# Antibody Fv variants against holo-[acyl-carrier-protein] synthase

The target is holo-[acyl-carrier-protein] synthase from Candidatus Cloacimonadota.

Target sequence: MIYGIGTDIVKVARLQKSMEQNARVAEKLFTEAEIQYCESRAAKYQSYAARFAAKEAVMKALGTGWDERVHWQNIEIIKPEDSAPYVVLHNDTKAFAHEQAIGKIHLSISHEKDYATAFVVIEKTNS

Starting Fv, numbered sequentially along each chain: VH: EVQLQQSGTVLARPGASVKMSCEASGYDDLIGFYHWVKQRPGQGLEWIGAILPLTGETSYIQKFKGKAKLTAVTSTTSVYMELSSLTNEDSAVYYCTLHDHEEGGIYWGQGTLVTVSA VL: EIVLTQSPVTLSVTPGDSVSLSCRASRDVHRSLHWFQQTSHESPRLLIKYANRLASGIPSRFSGSGSGTDFTLSINSVETEDFGMYFCQQGYSRIVTFGGGTKLEIK

Folding the sequences together gives this model.
């Protein structure tokens, strides 16, 4: 059974401009592991935009409002070398998900030069 | 320290439009959320809408859809609200507020007084 | 929309009294409930963030409690500067709402 769905699209240049204006933006939006991954990529801002879009899509699928949008690092996007990216929830967001009987979180990311998009489907557990 | 400076008092005629501003200082402004709030004399607080300057995403309470328009410039700490088709019911003080990231506070501007009269 | 109902509408007290103000949400807002004070005709100021977190610079006589649908703002030993309006706000929903307010006035 589906708990929720979420999608988001991010203009790469808009995020890049914000991050270049204030170096601390990356530290507030992304985990250290996410930063290390994105900085290793030739088109690093596409990777940043993809992760931001994924975090936004997860928040929308969870049905959270403006108050929860200040906890960007509680939603971590992990990209293994040889498999699709997946979502890890932390801290209060993990606790919220457990309280709401949230199960598997499915993530799909697509990006190009100008835009990144993410789509999320969240299953509900049976318990 | 975070401070929100709003634009000055507006005297307007019915049917006109007004655009007011809110500028933050002492803040990492690119990831916070700005909200706009209406307060008529002797009345409570009425939420209008919010904007995330980082993406330009907005939301509005139904009453203000088509009435209020929120915008932001990504390269500055400024957000704007435009009210259109003004009537006497729009005479109020309008506050901007900033909801900071994580451990920060919720900050209020000094308000912008709008007076609509024939 | 999530409706916040504040009670009482007006509370008349003598300085030194301890009081409790109620905010009830029409549905679960978890801990996404904030309290603001507005004295005179000045801008509101934050008292309590996320139900029970005292804002910077706010005296310790103020405290908040609750989660879900029932929230309380407590003032231990009211002082003369505390008289004015108190509003609760929820940010759990993308459509934010305020309570109607409680007026704290001198008896």
């Amino acid at each position: 059974m589906i708990y929720g769905i979420g999608t988001d699209i991010v203009k790469v240049a808009r995020l890049q401009k914000s991050m270049e204006q204030n170096a601390r933006v990356a530290e507030k939006l992304f985990t250290e592991a996410e930063i290390q991954y994105c900085e290793s990529r030739a088109a690093k801002y596409q990777s940043y935009a993809a992760r931001f879009a994924a975090k936004e899509a997860v928040m929308k699928a969870l049905g959270t409002g403006w108050d929860e949008r200040v906890h960007w690092q509680n939603i971590e996007i992990i990209k293994p070398e040889d498999s699709a990216p997946y979502v890890v929830l932390h801290n209060d967001t993990k606790a919220f998900a457990h309280e709401q009987a949230i199960g598997k979180i499915h993530l799909s990311i697509s990006h190009e030069k100008d835009y990144a998009t993410a789509f999320v489907v969240i299953e509900k557990t049976n318990s | 320290e975070v401070q929100l400076q709003q634009s000055g008092t507006v005297l307007a005629r019915p049917g006109a439009s007004v655009k007011m501003s809110c500028e933050a200082s002492g803040y990492d402004d690119l990831i916070g959320f700005y909200h706009w709030v209406k307060q008529r004399p002797g009345q409570g607080l009425e939420w209008i809408g919010a904007i995330l300057p980082l993406t330009g995403e907005t939301s509005y309470i139904q009453k203000f859809k088509g009435k209020a328009k929120l915008t932001a410039v990504t390269s500055t700490t400024s957000v704007y609200m435009e009210l259109s088709s003004l009537t006497n019911e729009d005479s109020a003080v309008y506050y901007c507020t900033l909801h900071d990231h994580e451990e920060g506070g919720i900050y209020w501007g000094q308000g912008t007084l709008v007076t609509v009269s024939a | 929309e999530i409706v916040l109902t504040q009670s009482p509408v007006t509370l008349s007290v003598t300085p030194g009294d301890s009081v409790s103000l109620s905010c009830r949400a029409s549905r679960d807002v978890h801990r996404s409930l904030h309290w603001f004070q507005q004295t005179s005709h000045e801008s509101p100021r934050l008292l309590i963030k996320y139900a029970n977190r005292l804002a910077s610079g706010i005296p310790s006589r103020f405290s908040g409690s609750g989660s879900g649908t029932d929230f309380t703002l407590s003032i231990n030993s009211v002082e003369t500067e505390d008289f004015g309006m108190y509003f609760c706000q929820q940010g759990y929903s993308r459509i934010v709402t305020f309570g109607g307010g409680t007026k704290l006035e001198i008896k």

All structures and binding effects here are computed, not measured.

## The target's W66 loop and F52 patch

The first mutant combines heavy-chain D100→E and light-chain V96→F. Against the starting design, it is predicted to bind about the same. Heavy-chain position 100 goes from grazing target V70 to having no steady partner. Light-chain F96 rests against target W66, which the valine hardly reached, but heavy-chain H35 loses that same tryptophan, so the mutant may simply trade one contact for another. Neither replacement is kept.

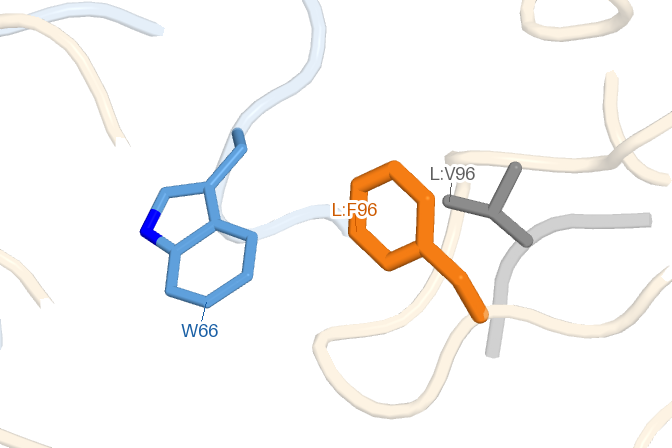
Light-chain V96→F beside target W66, with the old side chain in gray, the new one in orange and target residues in blue. Dashes in these pictures mark polar contacts in a single prediction; the description keeps to bonds found in a majority of the models.

In the heavy-chain T55→V mutant, the modelled hold on the target is stronger. The threonine lay against target F52 and made a backbone hydrogen bond to target R14. Valine gives up that bond, keeps F52 and adds target L15. The two side chains are similar in size, so the likely benefit is a methyl in place of a hydroxyl beside a nonpolar patch. This mutant becomes the current lead.

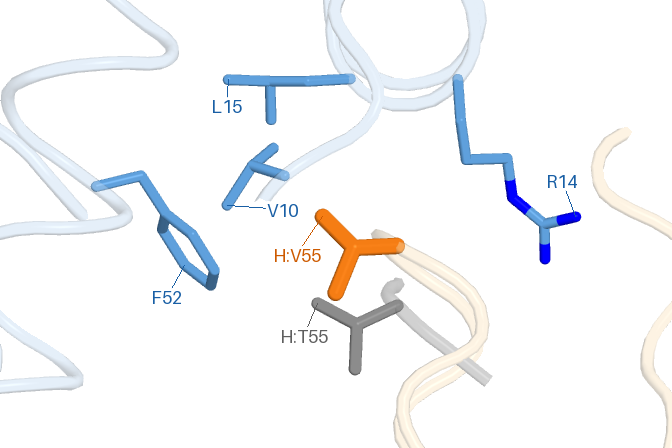
Heavy-chain T55→V with target V10, R14, L15 and F52.

The mutant with light-chain G91→V and R94→K is predicted to bind more weakly than the current lead. Light-chain V91 gains a backbone hydrogen bond to target W66 and leans on target D67. Light-chain R94, however, had a salt bridge to target E56 and lay against target K60 and W66, and lysine retains only W66. Lysine preserves the charge but lacks the reach and broad hydrogen-bonding head of arginine. That may explain the decline, although the valine could contribute. Both are dropped.

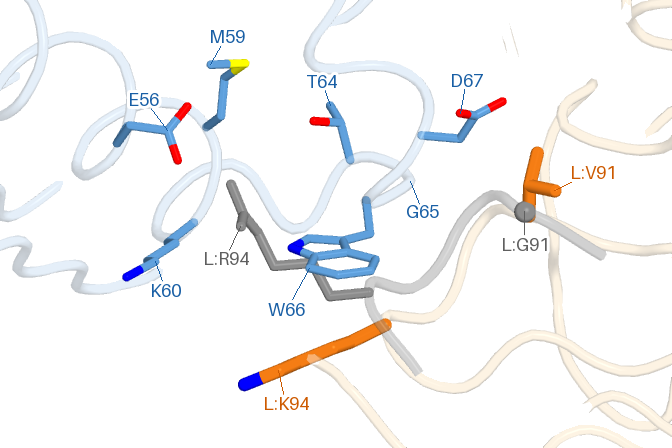
Light-chain R94→K and G91→V with target E56, M59, K60 and T64 to D67.

For heavy-chain L54→F with light-chain Y50→F, the predicted effect on affinity is detrimental. Heavy-chain F54 keeps target L15, L29 and F52 and adds a backbone hydrogen bond to target R14, but loses the leucine's close fit against target S18 and V25. The light-chain ring, now without its hydroxyl, shifts from target E68 to D67. Either replacement could be responsible, and neither is kept.

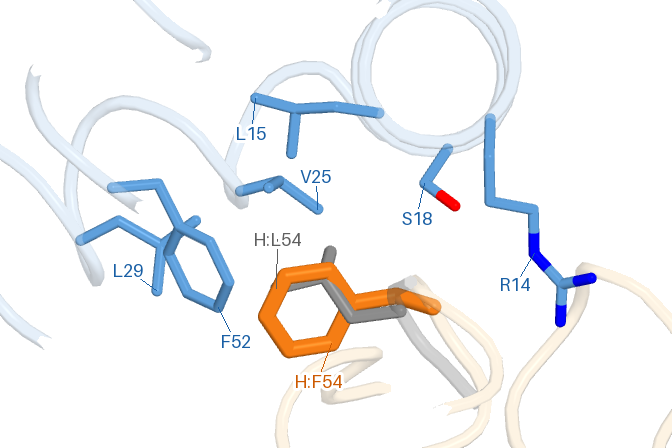
Heavy-chain L54→F among target R14, L15, S18, V25, L29 and F52.

## Charged residues around the rim

With heavy-chain E102→D in place, the binder appears in the model to match the current lead. The glutamate only brushed target K28 and H71, whereas the shorter aspartate forms a salt bridge with K28. Such a pair must compete with water, which may be why it brings no clear gain. The current lead is unchanged.

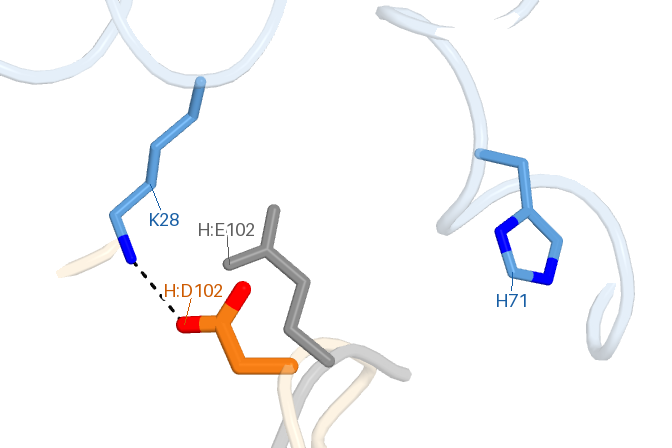
Heavy-chain E102→D near target K28 and H71.

Heavy-chain E57→D leaves the predicted hold on the target about as it was. The aspartate loses the glutamate's salt bridge to target K60 and remains close to the like charges of target D8 and E56. The bridge therefore seems to be worth little in these mixed-charge surroundings. The current lead keeps its glutamate.

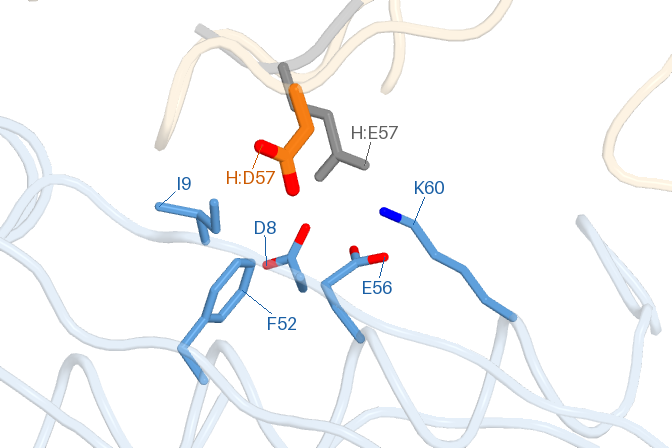
Heavy-chain E57→D with target D8, I9, F52, E56 and K60.

The mutant carrying heavy-chain D29→S, L30→E and P53→L is computed to bind much like the current lead. On the heavy chain, S29 loses the salt bridge to target K28, position 30 moves from target S18 to N22, and position 53 keeps its backbone hydrogen bond to target R14. Neighbors may compensate: heavy-chain D28 takes over K28 and heavy-chain Y27 engages target R24, though heavy-chain L54 loses several contacts. None of the replacements is carried forward.

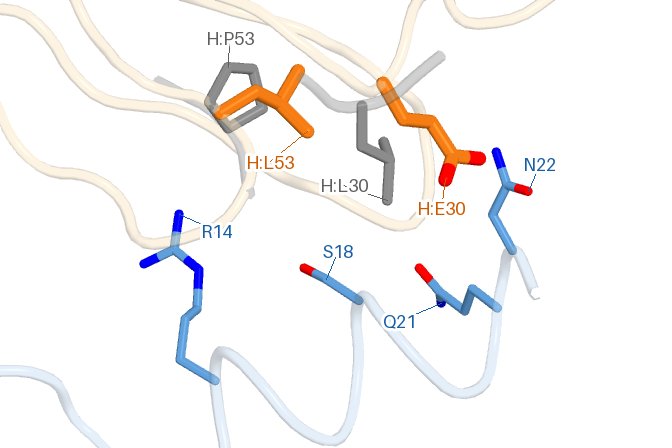
Heavy-chain L30→E and P53→L with target R14, S18, Q21 and N22.

## The surface around target W66 and W72

In the mutant with heavy-chain F33→L, H101→F and E102→D, the predicted grip is stronger. Heavy-chain L33 stays against target W66, and heavy-chain D102 again pairs with target K28. Heavy-chain H101 had hydrogen bonds to the backbone of target W66 and D67. Phenylalanine gives these up and contacts both target W66 and W72, a nonpolar setting that plausibly suits it. Since E102→D alone made little difference, the gain probably involves the other replacements, whose shares cannot be separated. All three enter the current lead.

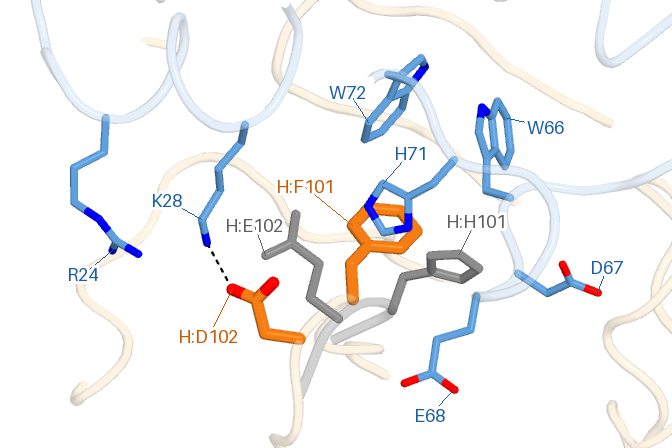
Heavy-chain H101→F and E102→D with target R24, K28, W66, D67, E68, H71 and W72.

The light-chain Y50→G and R94→K mutant is expected to bind far more weakly than the current lead. Glycine removes the ring that lay against target E68 and offers no steady contact in return. Lysine again loses the salt bridge to target E56, along with contacts to target K60 and G65, and keeps only W66. Both mutants containing this lysine fare worse, which suggests the arginine matters, though it is never replaced alone. The pair is discarded.

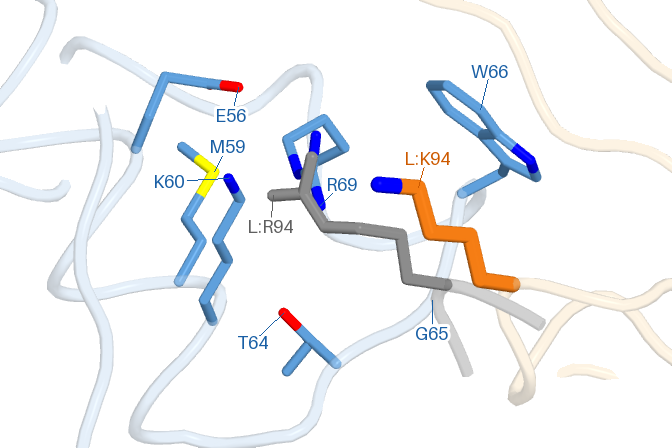
Light-chain R94→K with target E56, M59, K60, T64, G65, W66 and R69.

## Heavy-chain loops along the target's helices

For heavy-chain L54→V with S59→Q, the computed effect on affinity is beneficial. Heavy-chain V54 retains the backbone hydrogen bond to target S18 but sheds the leucine's packing against target S18, V25, L29 and F52. Heavy-chain Q59 touches target W66, as the serine did. These contacts alone do not explain the gain. The loops may settle more favorably, since heavy-chain V55 now reaches target V10 and heavy-chain D28 makes a backbone hydrogen bond to target N22. Both replacements join the current lead.

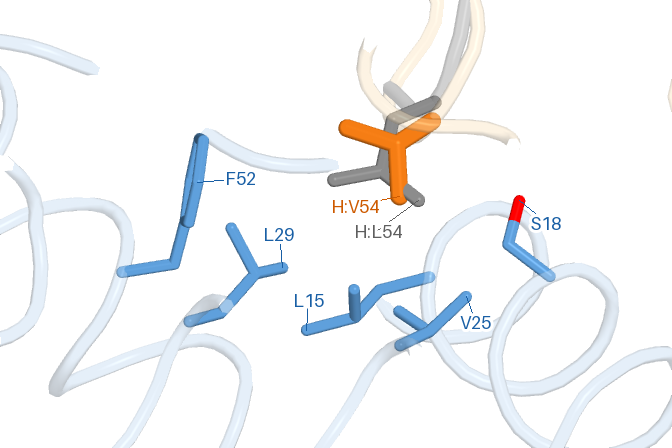
Heavy-chain L54→V with target L15, S18, V25, L29 and F52.

With heavy-chain D29→S and V54→I plus light-chain Y92→L, the binder is predicted to underperform the current lead. Heavy-chain S29 again lets go of target K28. Light-chain L92 keeps target T64 and the backbone bond to target G65, but loses the tyrosine's contact with target F96. Heavy-chain I54 regains target V25 and L29, while heavy-chain I31 loses L29 and heavy-chain P53 loses its bond to target R14. Extra bulk at position 54 may displace its neighbors, but the cause is not isolated. None is kept.

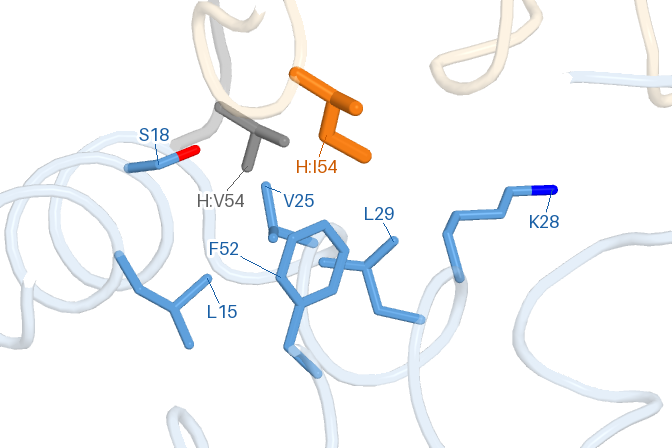
Heavy-chain V54→I with target L15, S18, V25, K28, L29 and F52.

Together, heavy-chain I31→S, G56→E and E57→D leave the modelled hold far looser. The small, polar serine scarcely reaches target K28 and L29, which the isoleucine covered. The new heavy-chain E56 lies against target R14 without forming a salt bridge, and heavy-chain D57 loses its bridge to target K60. E57→D was tolerated alone in an earlier lead, so the likelier causes are the lost nonpolar packing or the loss of a flexible glycine. The current lead stands.

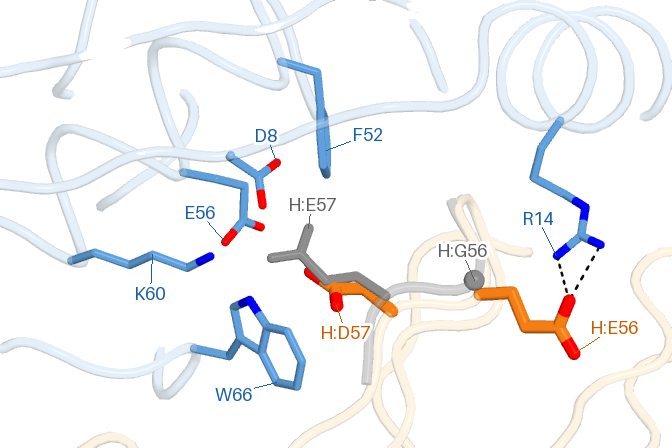
Heavy-chain E57→D and G56→E with target D8, R14, F52, E56, K60 and W66.

The mutant with heavy-chain D28→S and V55→P plus light-chain Y50→F is predicted to bind much more weakly than the current lead. Heavy-chain S28 loses both the salt bridge to target R24 and the backbone bond to target N22. Heavy-chain P55 keeps target V10 and F52 and gains a backbone bond to target R14, but loses target L15. Light-chain F50 still touches target E68, yet loses target D67 and the hydrogen bond to the E68 backbone. Each site gives something up, so the losses may be cumulative. All are dropped.

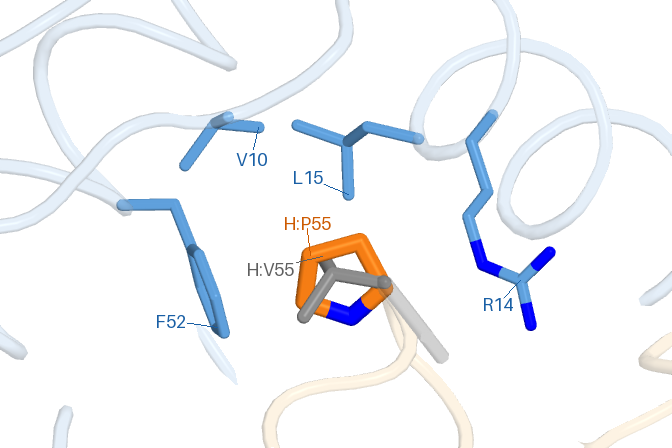
Heavy-chain V55→P with target V10, R14, L15 and F52.

In the mutant with heavy-chain I31→V and light-chain S93→T, the computed hold is essentially unchanged. Heavy-chain V31 keeps target K28 and L29 and adds target V25 and W72, while heavy-chain V55 slips off target V10. Light-chain position 93 only skims the loop around target T64, before and after. A branched nonpolar residue of either size seems to serve at heavy-chain position 31. Neither replacement is adopted.

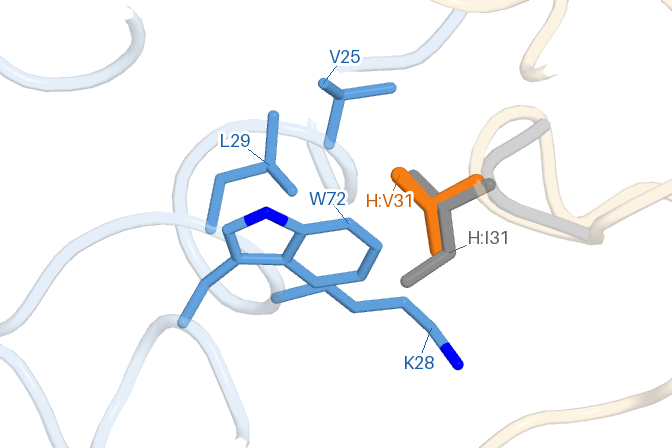
Heavy-chain I31→V with target V25, K28, L29 and W72.

The mutant combining heavy-chain D28→E and V55→Q with light-chain Y50→F is expected to show far weaker binding than the current lead. Heavy-chain E28 preserves the aspartate's bonds to target N22 and R24, making it the least likely cause. Heavy-chain Q55 gains a hydrogen bond to the backbone of target I9, but loses target L15 and brings a polar amide up to target V10 and F52. Light-chain F50 loses its hydrogen bond and drifts from target D67 and E68, and light-chain R53 loses its salt bridge to E68. None of these replacements is retained.

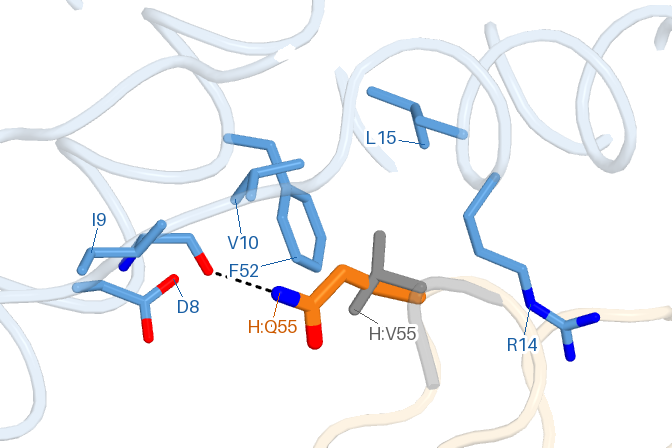
Heavy-chain V55→Q with target D8, I9, V10, R14, L15 and F52.

## The resulting interface

The best design overall carries heavy-chain F33→L, L54→V, T55→V, S59→Q, H101→F and E102→D, with the light chain unchanged. It is predicted to bind far better than the starting design, and its modelled interface is confident.

Final sequence: VH: EVQLQQSGTVLARPGASVKMSCEASGYDDLIGLYHWVKQRPGQGLEWIGAILPVVGETQYIQKFKGKAKLTAVTSTTSVYMELSSLTNEDSAVYYCTLHDFDEGGIYWGQGTLVTVSA VL: EIVLTQSPVTLSVTPGDSVSLSCRASRDVHRSLHWFQQTSHESPRLLIKYANRLASGIPSRFSGSGSGTDFTLSINSVETEDFGMYFCQQGYSRIVTFGGGTKLEIK

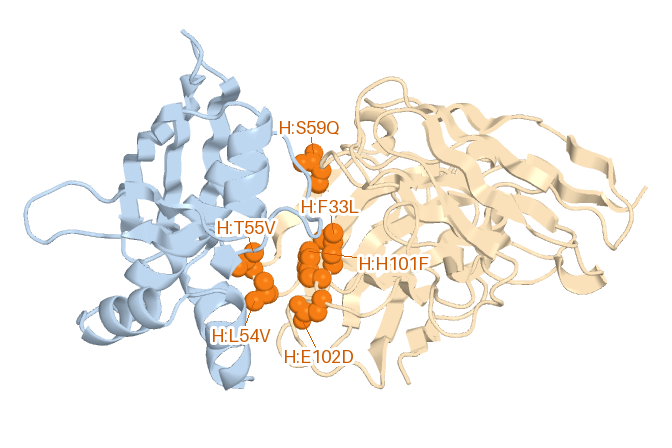
The whole final complex, with the target in pale blue, the binder in pale orange and side chains that differ from the start as orange spheres.

## What the target wants from a binder

The predictions favor a compact nonpolar side chain against target V10, L15 and F52. Valine at heavy-chain position 55 is the only replacement shown to help on its own, and mutants with proline or glutamine there fare far worse, albeit with other changes. Next door, at position 54, they favor valine, though only as part of a pair, and extra bulk brings no evident reward.

They also favor nonpolar cover for target W66 and W72, supplied by heavy-chain L33 and F101, with heavy-chain Q59 alongside W66. Target K28 and L29 appear to suit isoleucine or valine at heavy-chain position 31.

Among polar contacts, the predictions support keeping light-chain R94 paired with target E56 and light-chain Y50 against target D67 and E68. Every mutant that replaces either fares worse, although always in combination. The salt bridges from heavy-chain positions 57 and 102 to target K60 and K28 seem to matter little individually.

The changes to avoid, on these predictions, are polar side chains at heavy-chain positions 31 and 55, lysine for light-chain R94, and phenylalanine or glycine for light-chain Y50. Replacing heavy-chain G56 also calls for caution.